User: The target is a TIGR01244 family phosphatase from Hyphomicrobiales.

Target sequence: MDLKPLDDRVSVSGQVAPGEIGEIARRGFTTLICNRPDGEAPGQPRFEEIAEQAREAGMEAVFLPVTGATLGPAAARQFADAIGRSDGPVLAYCRTGTRSTALWTLSRLMEGDPKDRLRESTARAGYDMSGLLDNA

Starting nanobody, numbered sequentially along the chain: ELQLVESGGGLVQAGGSLTVSCAASGDTISNYLMGWSRQAPGKERELVAEINPLNVTDYADTVKGRFTISRDNAKNTLYLQMNSLKPEDTAMYYCAAETLSSGGGAYDHWGQGTQVTVSG

This is the structural model for those sequences.
Amino acid sequence: MDLKPLDDRVSVSGQVAPGEIGEIARRGFTTLICNRPDGEAPGQPRFEEIAEQAREAGMEAVFLPVTGATLGPAAARQFADAIGRSDGPVLAYCRTGTRSTALWTLSRLMEGDPKDRLRESTARAGYDMSGLLDNA
Amino acid sequence: ELQLVESGGGLVQAGGSLTVSCAASGDTISNYLMGWSRQAPGKERELVAEINPLNVTDYADTVKGRFTISRDNAKNTLYLQMNSLKPEDTAMYYCAAETLSSGGGAYDHWGQGTQVTVSG
């Protein structure tokens, strides 16, 4: 399990397995956000299965699927709203973490965070958001 | 209706570089999710790279760090720059677009493909 912090509240990762939910909860995460539509790959856990495990471990589970086609300001606002409702740290995931990172980046841009800080944070996490940031 | 035509494939030695192009006509590509997929003989089609209207890119793990997807909106053309090529990169490479934003990530327009063969 490879979790990448973006800031003090939000971390991202690739696909989460149902068996990893207990450890995620023990690390202090209180909300799990799924940015991956069901059915993208064979053997992909359904969100419903992940959400059941999250709830059993005392976490909230939020389904906010995006593709590259639907990733934009409206989805970023919903992403920010989910983070704001969380009582503690948030883990967001998709296939590789890229879409979740892009949603975070766009949400922070909309809040006025400096581009240089966002570039540094996402690069440190292993994600290249330069395409998004250079055109914002 | 959007039409996609790939070009630039060919034979290249392992360790070499190649750029494939996808010329689009009939519609502009700037507002669509665009991607490159590949299919080797006897293998399933594999998404290699994609770029969305906000220039967010994503890559298959097998090509990350070696391949770069880009788009030139003035030329209505999508590119895939392939570096450090390996024999396992040998495949037919297809340009694709998702024009019907259903939220399912389904590419609905495809080119005919361009063959990339990596020897050595």
């Amino acid at each position: 399990m490879d979790l990448k912090p973006l800031d003090d509240r939000v971390s991202v990762s690739g696909q989460v397995a149902p068996g990893e939910i207990g450890e995620i909860a023990r690390r202090g995460f209180t909300t799990l956000i799924c940015n991956r539509p069901d059915g993208e790959a064979p053997g992909q856990p359904r969100f419903e299965e992940i959400a059941e495990q999250a709830r059993e471990a005392g976490m909230e589970a939020v389904f906010l699927p995006v593709t590259g086609a639907t990733l934009g300001p409206a989805a970023a606002r919903q992403f920010a709203d989910a983070i704001g409702r969380s009582d503690g740290p948030v883990l967001a995931y998709c296939r590789t973490g890229t879409r979740s990172t892009a949603l975070w980046t766009l949400s922070r841009l909309m809040e006025g965070d400096p581009k240089d800080r966002l570039r540094e944070s996402t690069a440190r996490a292993g994600y290249d958001m330069s395409g998004l940031l250079d055109n914002a | 209706e959007l039409q996609l035509v790939e070009s630039g494939g060919g034979l290249v030695q392992a360790g070499g570089s190649l750029t494939v192009s996808c010329a689009a006509s009939g519609d502009t590509i700037s507002n669509y999710l665009m991607g490159w997929s590949r299919q080797a003989p006897g293998k399933e089609r594999e998404l290699v790279a994609e770029i969305n209207p906000l220039n967010v890119t994503d890559y298959a793990d097998t090509v990350k760090g070696r391949f770069t997807i880009s788009r030139d909106n003035a030329k209505n053309t999508l590119y895939l720059q392939m570096n450090s090529l390996k024999p396992e990169d040998t495949a037919m490479y297809y340009c694709a677009a998702e024009t019907l934003s259903s939220g399912g990530g389904a590419y609905d327009h495809w080119g005919q493909g361009t063959q990339v063969t990596v020897s050595g």

All structures and outcomes here are computed predictions, not measurements. What do the binder mutations L54P, D58L and S101P do in round 1?

Model: Together they are predicted to diminish binding greatly, so the starting design remains the baseline. Binder D58 had a salt bridge to target R95 and hydrogen bonds to T96 and T98. Binder L54 lay against target L71 and L132, while binder S101 grazed target A69. The variant cannot be placed reliably. Losing the acid is a plausible cause, but the three effects are inseparable here.

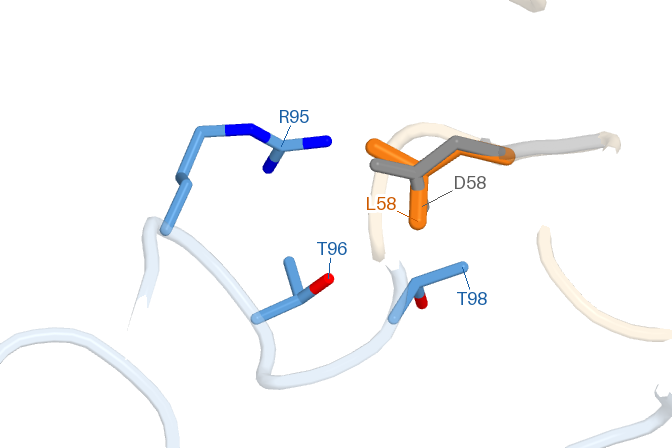
D58L overlaid on the earlier pose, with the old side chain gray, the new one orange, and target R95, T96 and T98 blue. These views use one predicted model apiece and draw its polar contacts as dashes; the text follows the consensus of the predictions, so the two can differ.

User: What about L100Y, in CDR3, for round 2?

Model: It comes out far ahead in the prediction and becomes the baseline. The leucine had no lasting contact, whereas tyrosine rests against target A69 and L71 and hydrogen-bonds to the L71 backbone. Binder S101 also gains a backbone-to-backbone hydrogen bond with target A69. A ring tipped with a hydroxyl seems to suit a loop offering both nonpolar surface and exposed backbone.

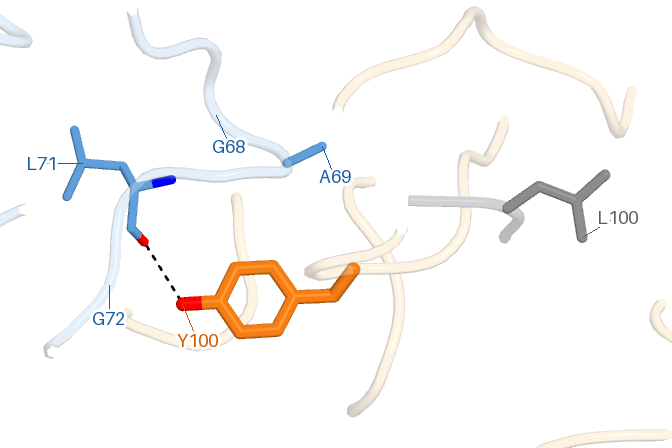
L100Y with target G68, A69, L71 and G72, the old binder overlaid on the new pose.

User: Round 3 combines L54I, Y59W and Y100R. What happens?

Model: Predicted binding is sharply reduced. Arginine loses the tyrosine's loop contacts, and the bond from binder S101 to target A69 disappears. Binder position 59 also loses its backbone hydrogen bond to target R95. Binder I54 does pack against target L71 and L132, and binder N55 gains contacts with target L132 and N135, but these apparently cannot compensate.

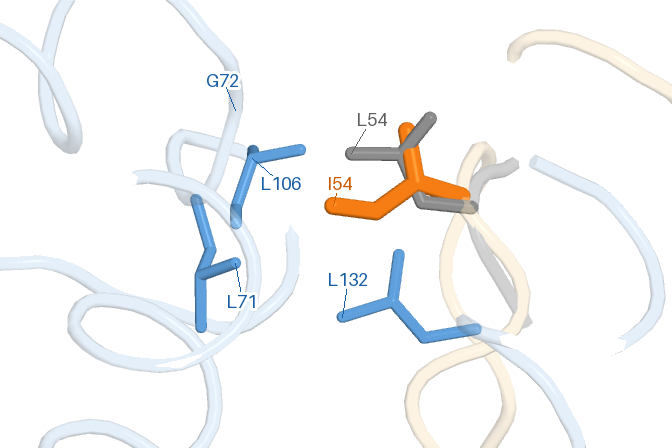
L54I beside target L71, G72, L106 and L132.

User: And S101G in round 4?

Model: This mutation is expected to enhance affinity and joins the baseline. Serine and glycine make the same backbone hydrogen bond to target A69, so the contacts do not explain the gain. Glycine may let CDR3 adopt the required shape more easily.

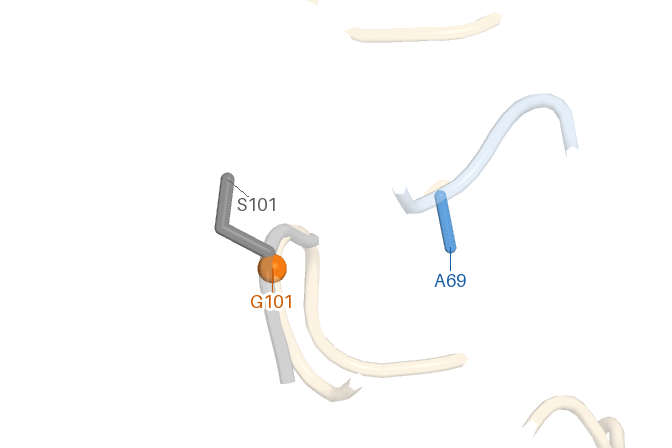
S101G next to target A69.

User: How do N52L, V56E and S102W fare in round 5?

Model: They come out far behind in the prediction, with no dependable binding orientation. Binder N52 had hydrogen-bonded to the target backbone at G68 and L71, which a leucine side chain cannot do. Binder V56 sat against target A102 and L132, a nonpolar patch probably unsuited to glutamate. Binder S102 only brushed target A69. Any of the mutations could contribute.

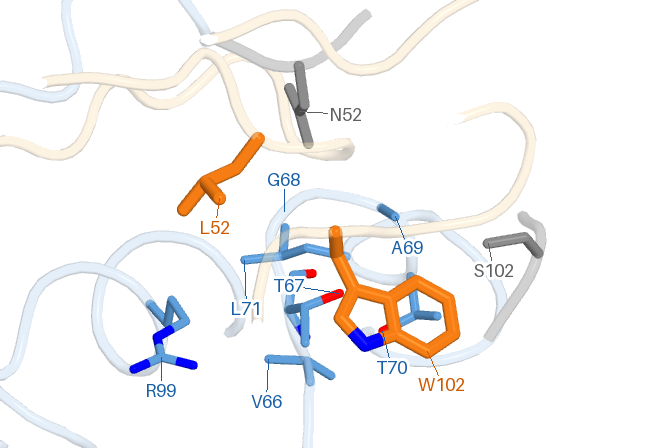
S102W and N52L overlaid on the earlier pose, near target V66 through L71 and R99.

User: What does L33I, in CDR1, do in round 6?

Model: It is predicted to diminish binding substantially. Leucine touched target G68 and A69, but isoleucine keeps only A69. Despite new contacts from binder N55 and V56, packing is also lost between binder D58 and target T98, and between binder E98 and target A69. Branching nearer the backbone may fit this loop poorly.

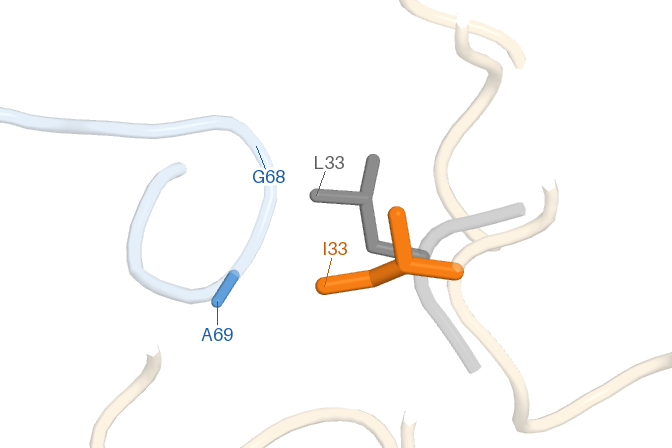
L33I facing target G68 and A69.

User: And L33N in round 7?

Model: Predicted binding is reduced, so the baseline keeps its leucine. Asparagine preserves the packing against target G68 and A69. Elsewhere, binder D58 gains hydrogen bonds to target T96 and T98, while binder Y59 and D61 lose their hydrogen bond and salt bridge, respectively, to target R95. The cost may therefore be indirect.

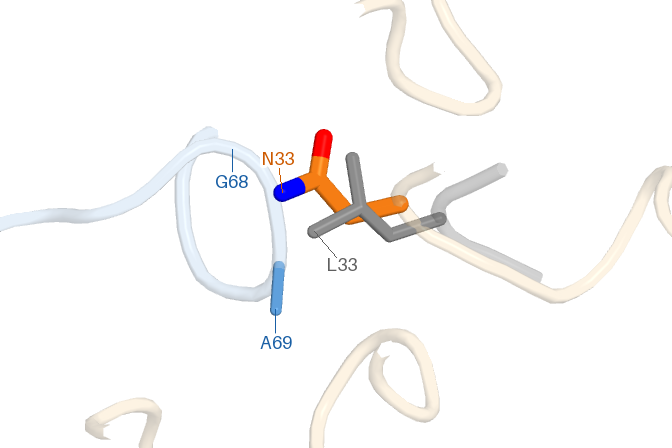
L33N facing target G68 and A69.

User: Round 8 is D58N, in CDR2. How does it compare?

Model: It is expected to reduce affinity greatly. Aspartate paired with target R95 and packed against T98, whereas asparagine makes no consistent contact, and the nanobody sits differently. Because the two side chains are nearly the same size, the negative charge is probably what matters.

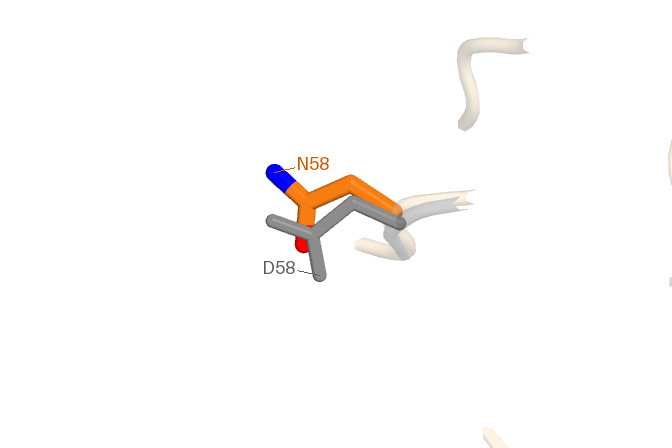
D58N with the old binder overlaid on the new pose and no target residue near enough to draw.

User: What follows from Y100S in round 9?

Model: It comes out far behind in the prediction. Serine loses the packing against target A69 and the hydrogen bond to the L71 backbone. Binder E98 and G101 also let go of target A69, although binder L54 gains packing against target L132. Serine has a hydroxyl too, but presumably lacks the reach.

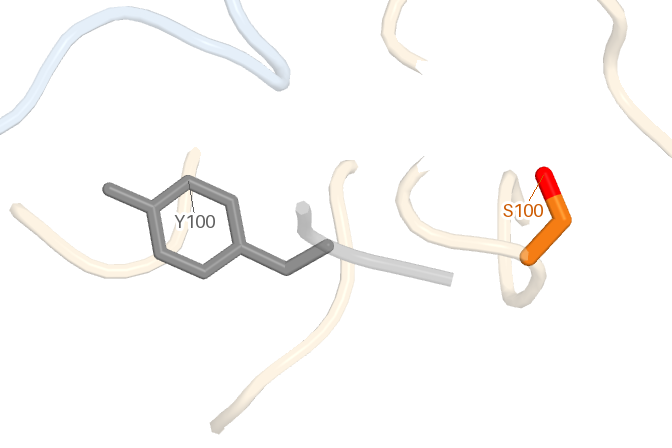
Y100S with the old binder overlaid on the new pose and no target residue within drawing range.

User: And Y100L in round 10?

Model: Restoring leucine is predicted to diminish binding sharply. It still touches target A69, but the hydrogen bond to target L71 is gone. So are those from binder N52 to target L71 and from binder G101 to target A69. Tyrosine thus appears to support neighboring bonds in a way that nonpolar bulk alone does not.

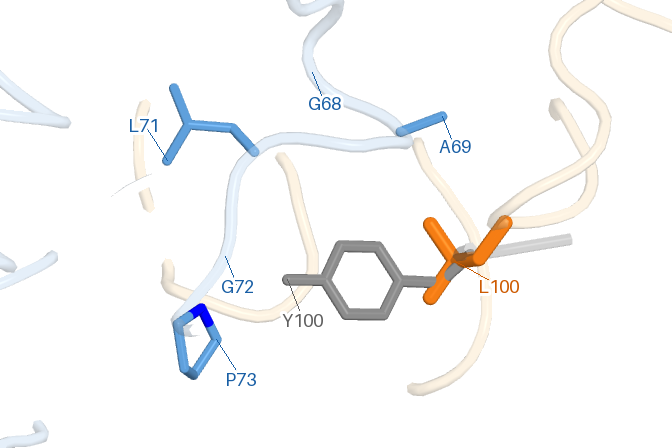
Y100L among target G68, A69, L71, G72 and P73.

User: What does D58Y give in round 11?

Model: Predicted binding is greatly reduced, and no trustworthy complex emerges. Tyrosine cannot replace the salt bridge to target R95, and its ring may be hard to accommodate beside target T98. As with asparagine, removing the charge is the likely problem.

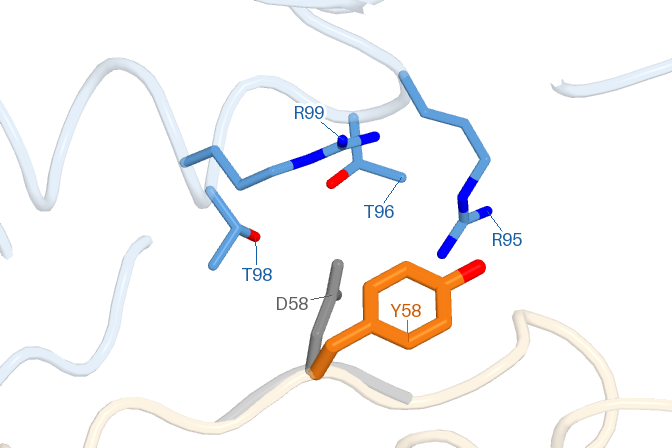
D58Y overlaid on the earlier pose, with target R95, T96, T98 and R99.

User: Round 12 combines L33N, L54F and D58E. What is the result?

Model: The combination is predicted to boost binding, and all three enter the baseline. Binder L54 only skimmed the target, whereas phenylalanine packs against target G72 and P73. Binder E58 keeps the charge on a longer side chain, forming salt bridges with both target R95 and R99. Binder N33 retains the contacts with target G68 and A69. In addition, binder V56 reaches target L71, and binder Y100 adds packing against target T70 and a hydrogen bond to the G72 backbone.

Since L33N alone came out behind, the gain plausibly arises at binder position 54, 58 or both, but neither mutation is tested by itself.

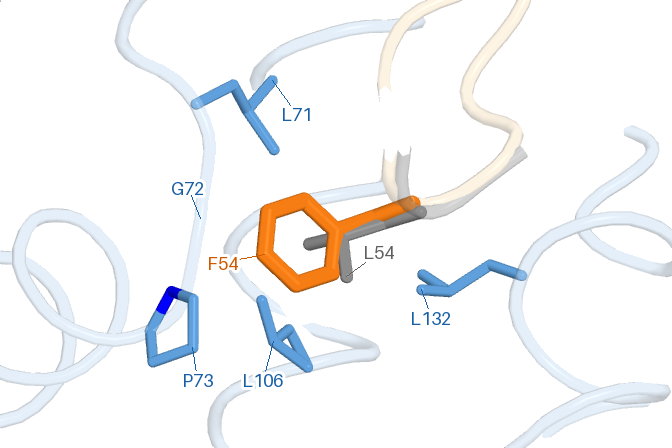
L54F with target L71, G72, P73, L106 and L132.

User: How about F54R in round 13?

Model: It is expected to reduce affinity severely, and the nanobody's placement becomes uncertain. The ring lay against target G72 and P73, with several target leucines nearby. A flexible, charged arginine is probably a poor match for that largely nonpolar surface.

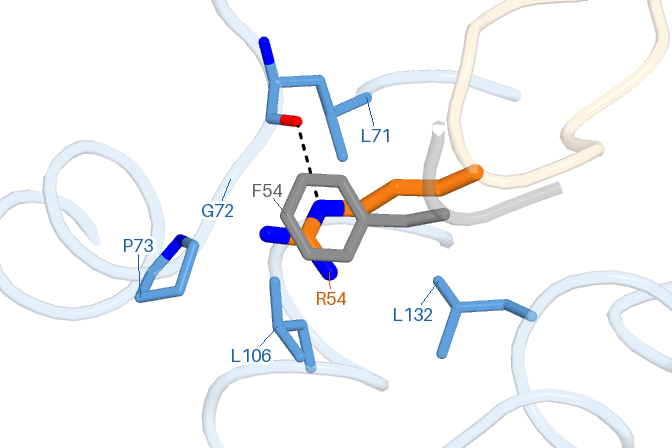
F54R with target L71, G72, P73, L106 and L132.

User: What do N33S, E58Y and Y100R do in round 14?

Model: They come out far behind in the prediction, without a credible pose. The replaced residues had engaged the target loop from G68 to G72 and the target arginines R95 and R99. Removing both the acid and the tyrosine probably undermines both regions, though no mutation's share can be assigned.

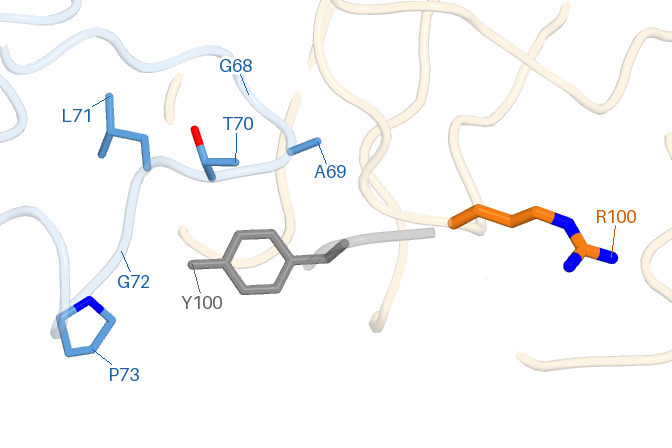
Y100R overlaid on the earlier pose, along target G68 through P73.

User: And N55G, Y100P and D108T in round 15?

Model: Predicted binding is much reduced. Proline keeps none of the tyrosine's contacts, and glycine only grazes target G131, where binder N55 had packed. Binder V56 loses target L71, and binder G101 loses its bond to target A69. Binder position 108 has no stable contact either way. Earlier single mutations make the missing tyrosine the leading suspect.

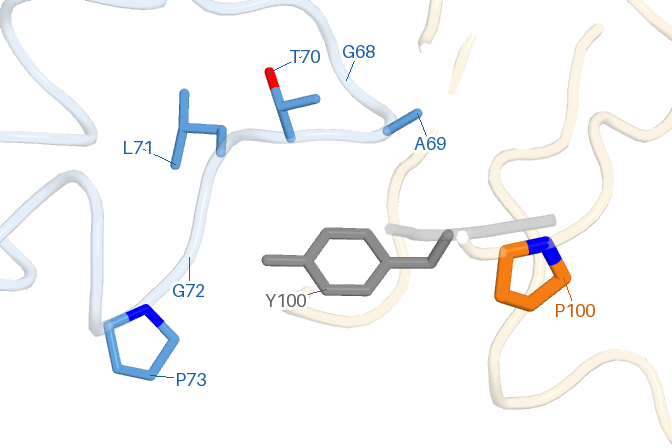
Y100P along target G68 through P73.

User: Round 16 is N52V. How does it do?

Model: It is predicted to diminish binding greatly, leaving no reliable docking arrangement. Asparagine packed against target G68 and hydrogen-bonded to the backbone of G68 and L71. Valine is similar in size but has no polar side-chain group, which suggests that those bonds are important.

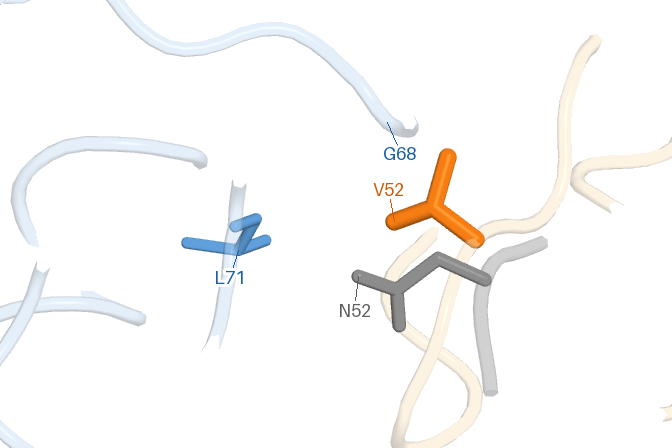
N52V beside target G68 and L71.

User: What about N33H, N52K and Y59W in round 17?

Model: These are expected to reduce affinity sharply, so the baseline stands. The complex is too uncertain to show new contacts. Lysine removes the amide that bonded to target G68 and L71, and histidine may crowd target G68 and A69. Binder Y59 reached target R95 through its backbone, so tryptophan's effect is harder to infer.

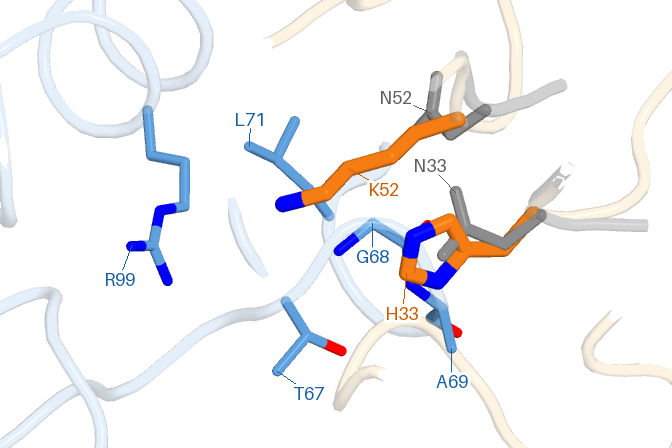
N52K and N33H overlaid on the earlier pose, with target T67, G68, A69, L71 and R99.

User: Which design is best overall?

Model: It is the round 12 design, carrying L33N, L54F, D58E, L100Y and S101G. It comes out far ahead of the start in the prediction, with a confidently modelled interface.

Its sequence: ELQLVESGGGLVQAGGSLTVSCAASGDTISNYNMGWSRQAPGKERELVAEINPFNVTEYADTVKGRFTISRDNAKNTLYLQMNSLKPEDTAMYYCAAETYGSGGGAYDHWGQGTQVTVSG

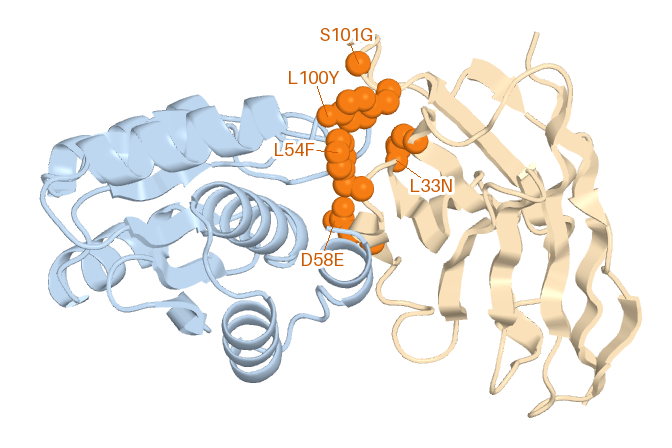
The whole final complex, with the target pale blue, the binder pale orange and side chains that differ from the start as orange spheres.

User: What does this target want from a binder?

Model: The predictions favor gripping the target loop from G68 to P73 through backbone hydrogen bonds and close packing. That calls for tyrosine at binder position 100, asparagine at 52, and glycine over serine at 101. They also favor an acid at binder position 58, where glutamate reaches both target R95 and R99, with binder Y59 and D61 also holding that R95.

The best design has nonpolar side chains at binder positions 54 and 56, covering target L71, G72, P73 and A102. At binder position 33, asparagine is tolerated in combination, but leucine does better in the direct comparison.

On the binder, the predictions argue against neutralizing 58, replacing the amide at 52, putting arginine at 54 or isoleucine at 33, and trading Y100 for a side chain that offers only a hydroxyl or only nonpolar bulk.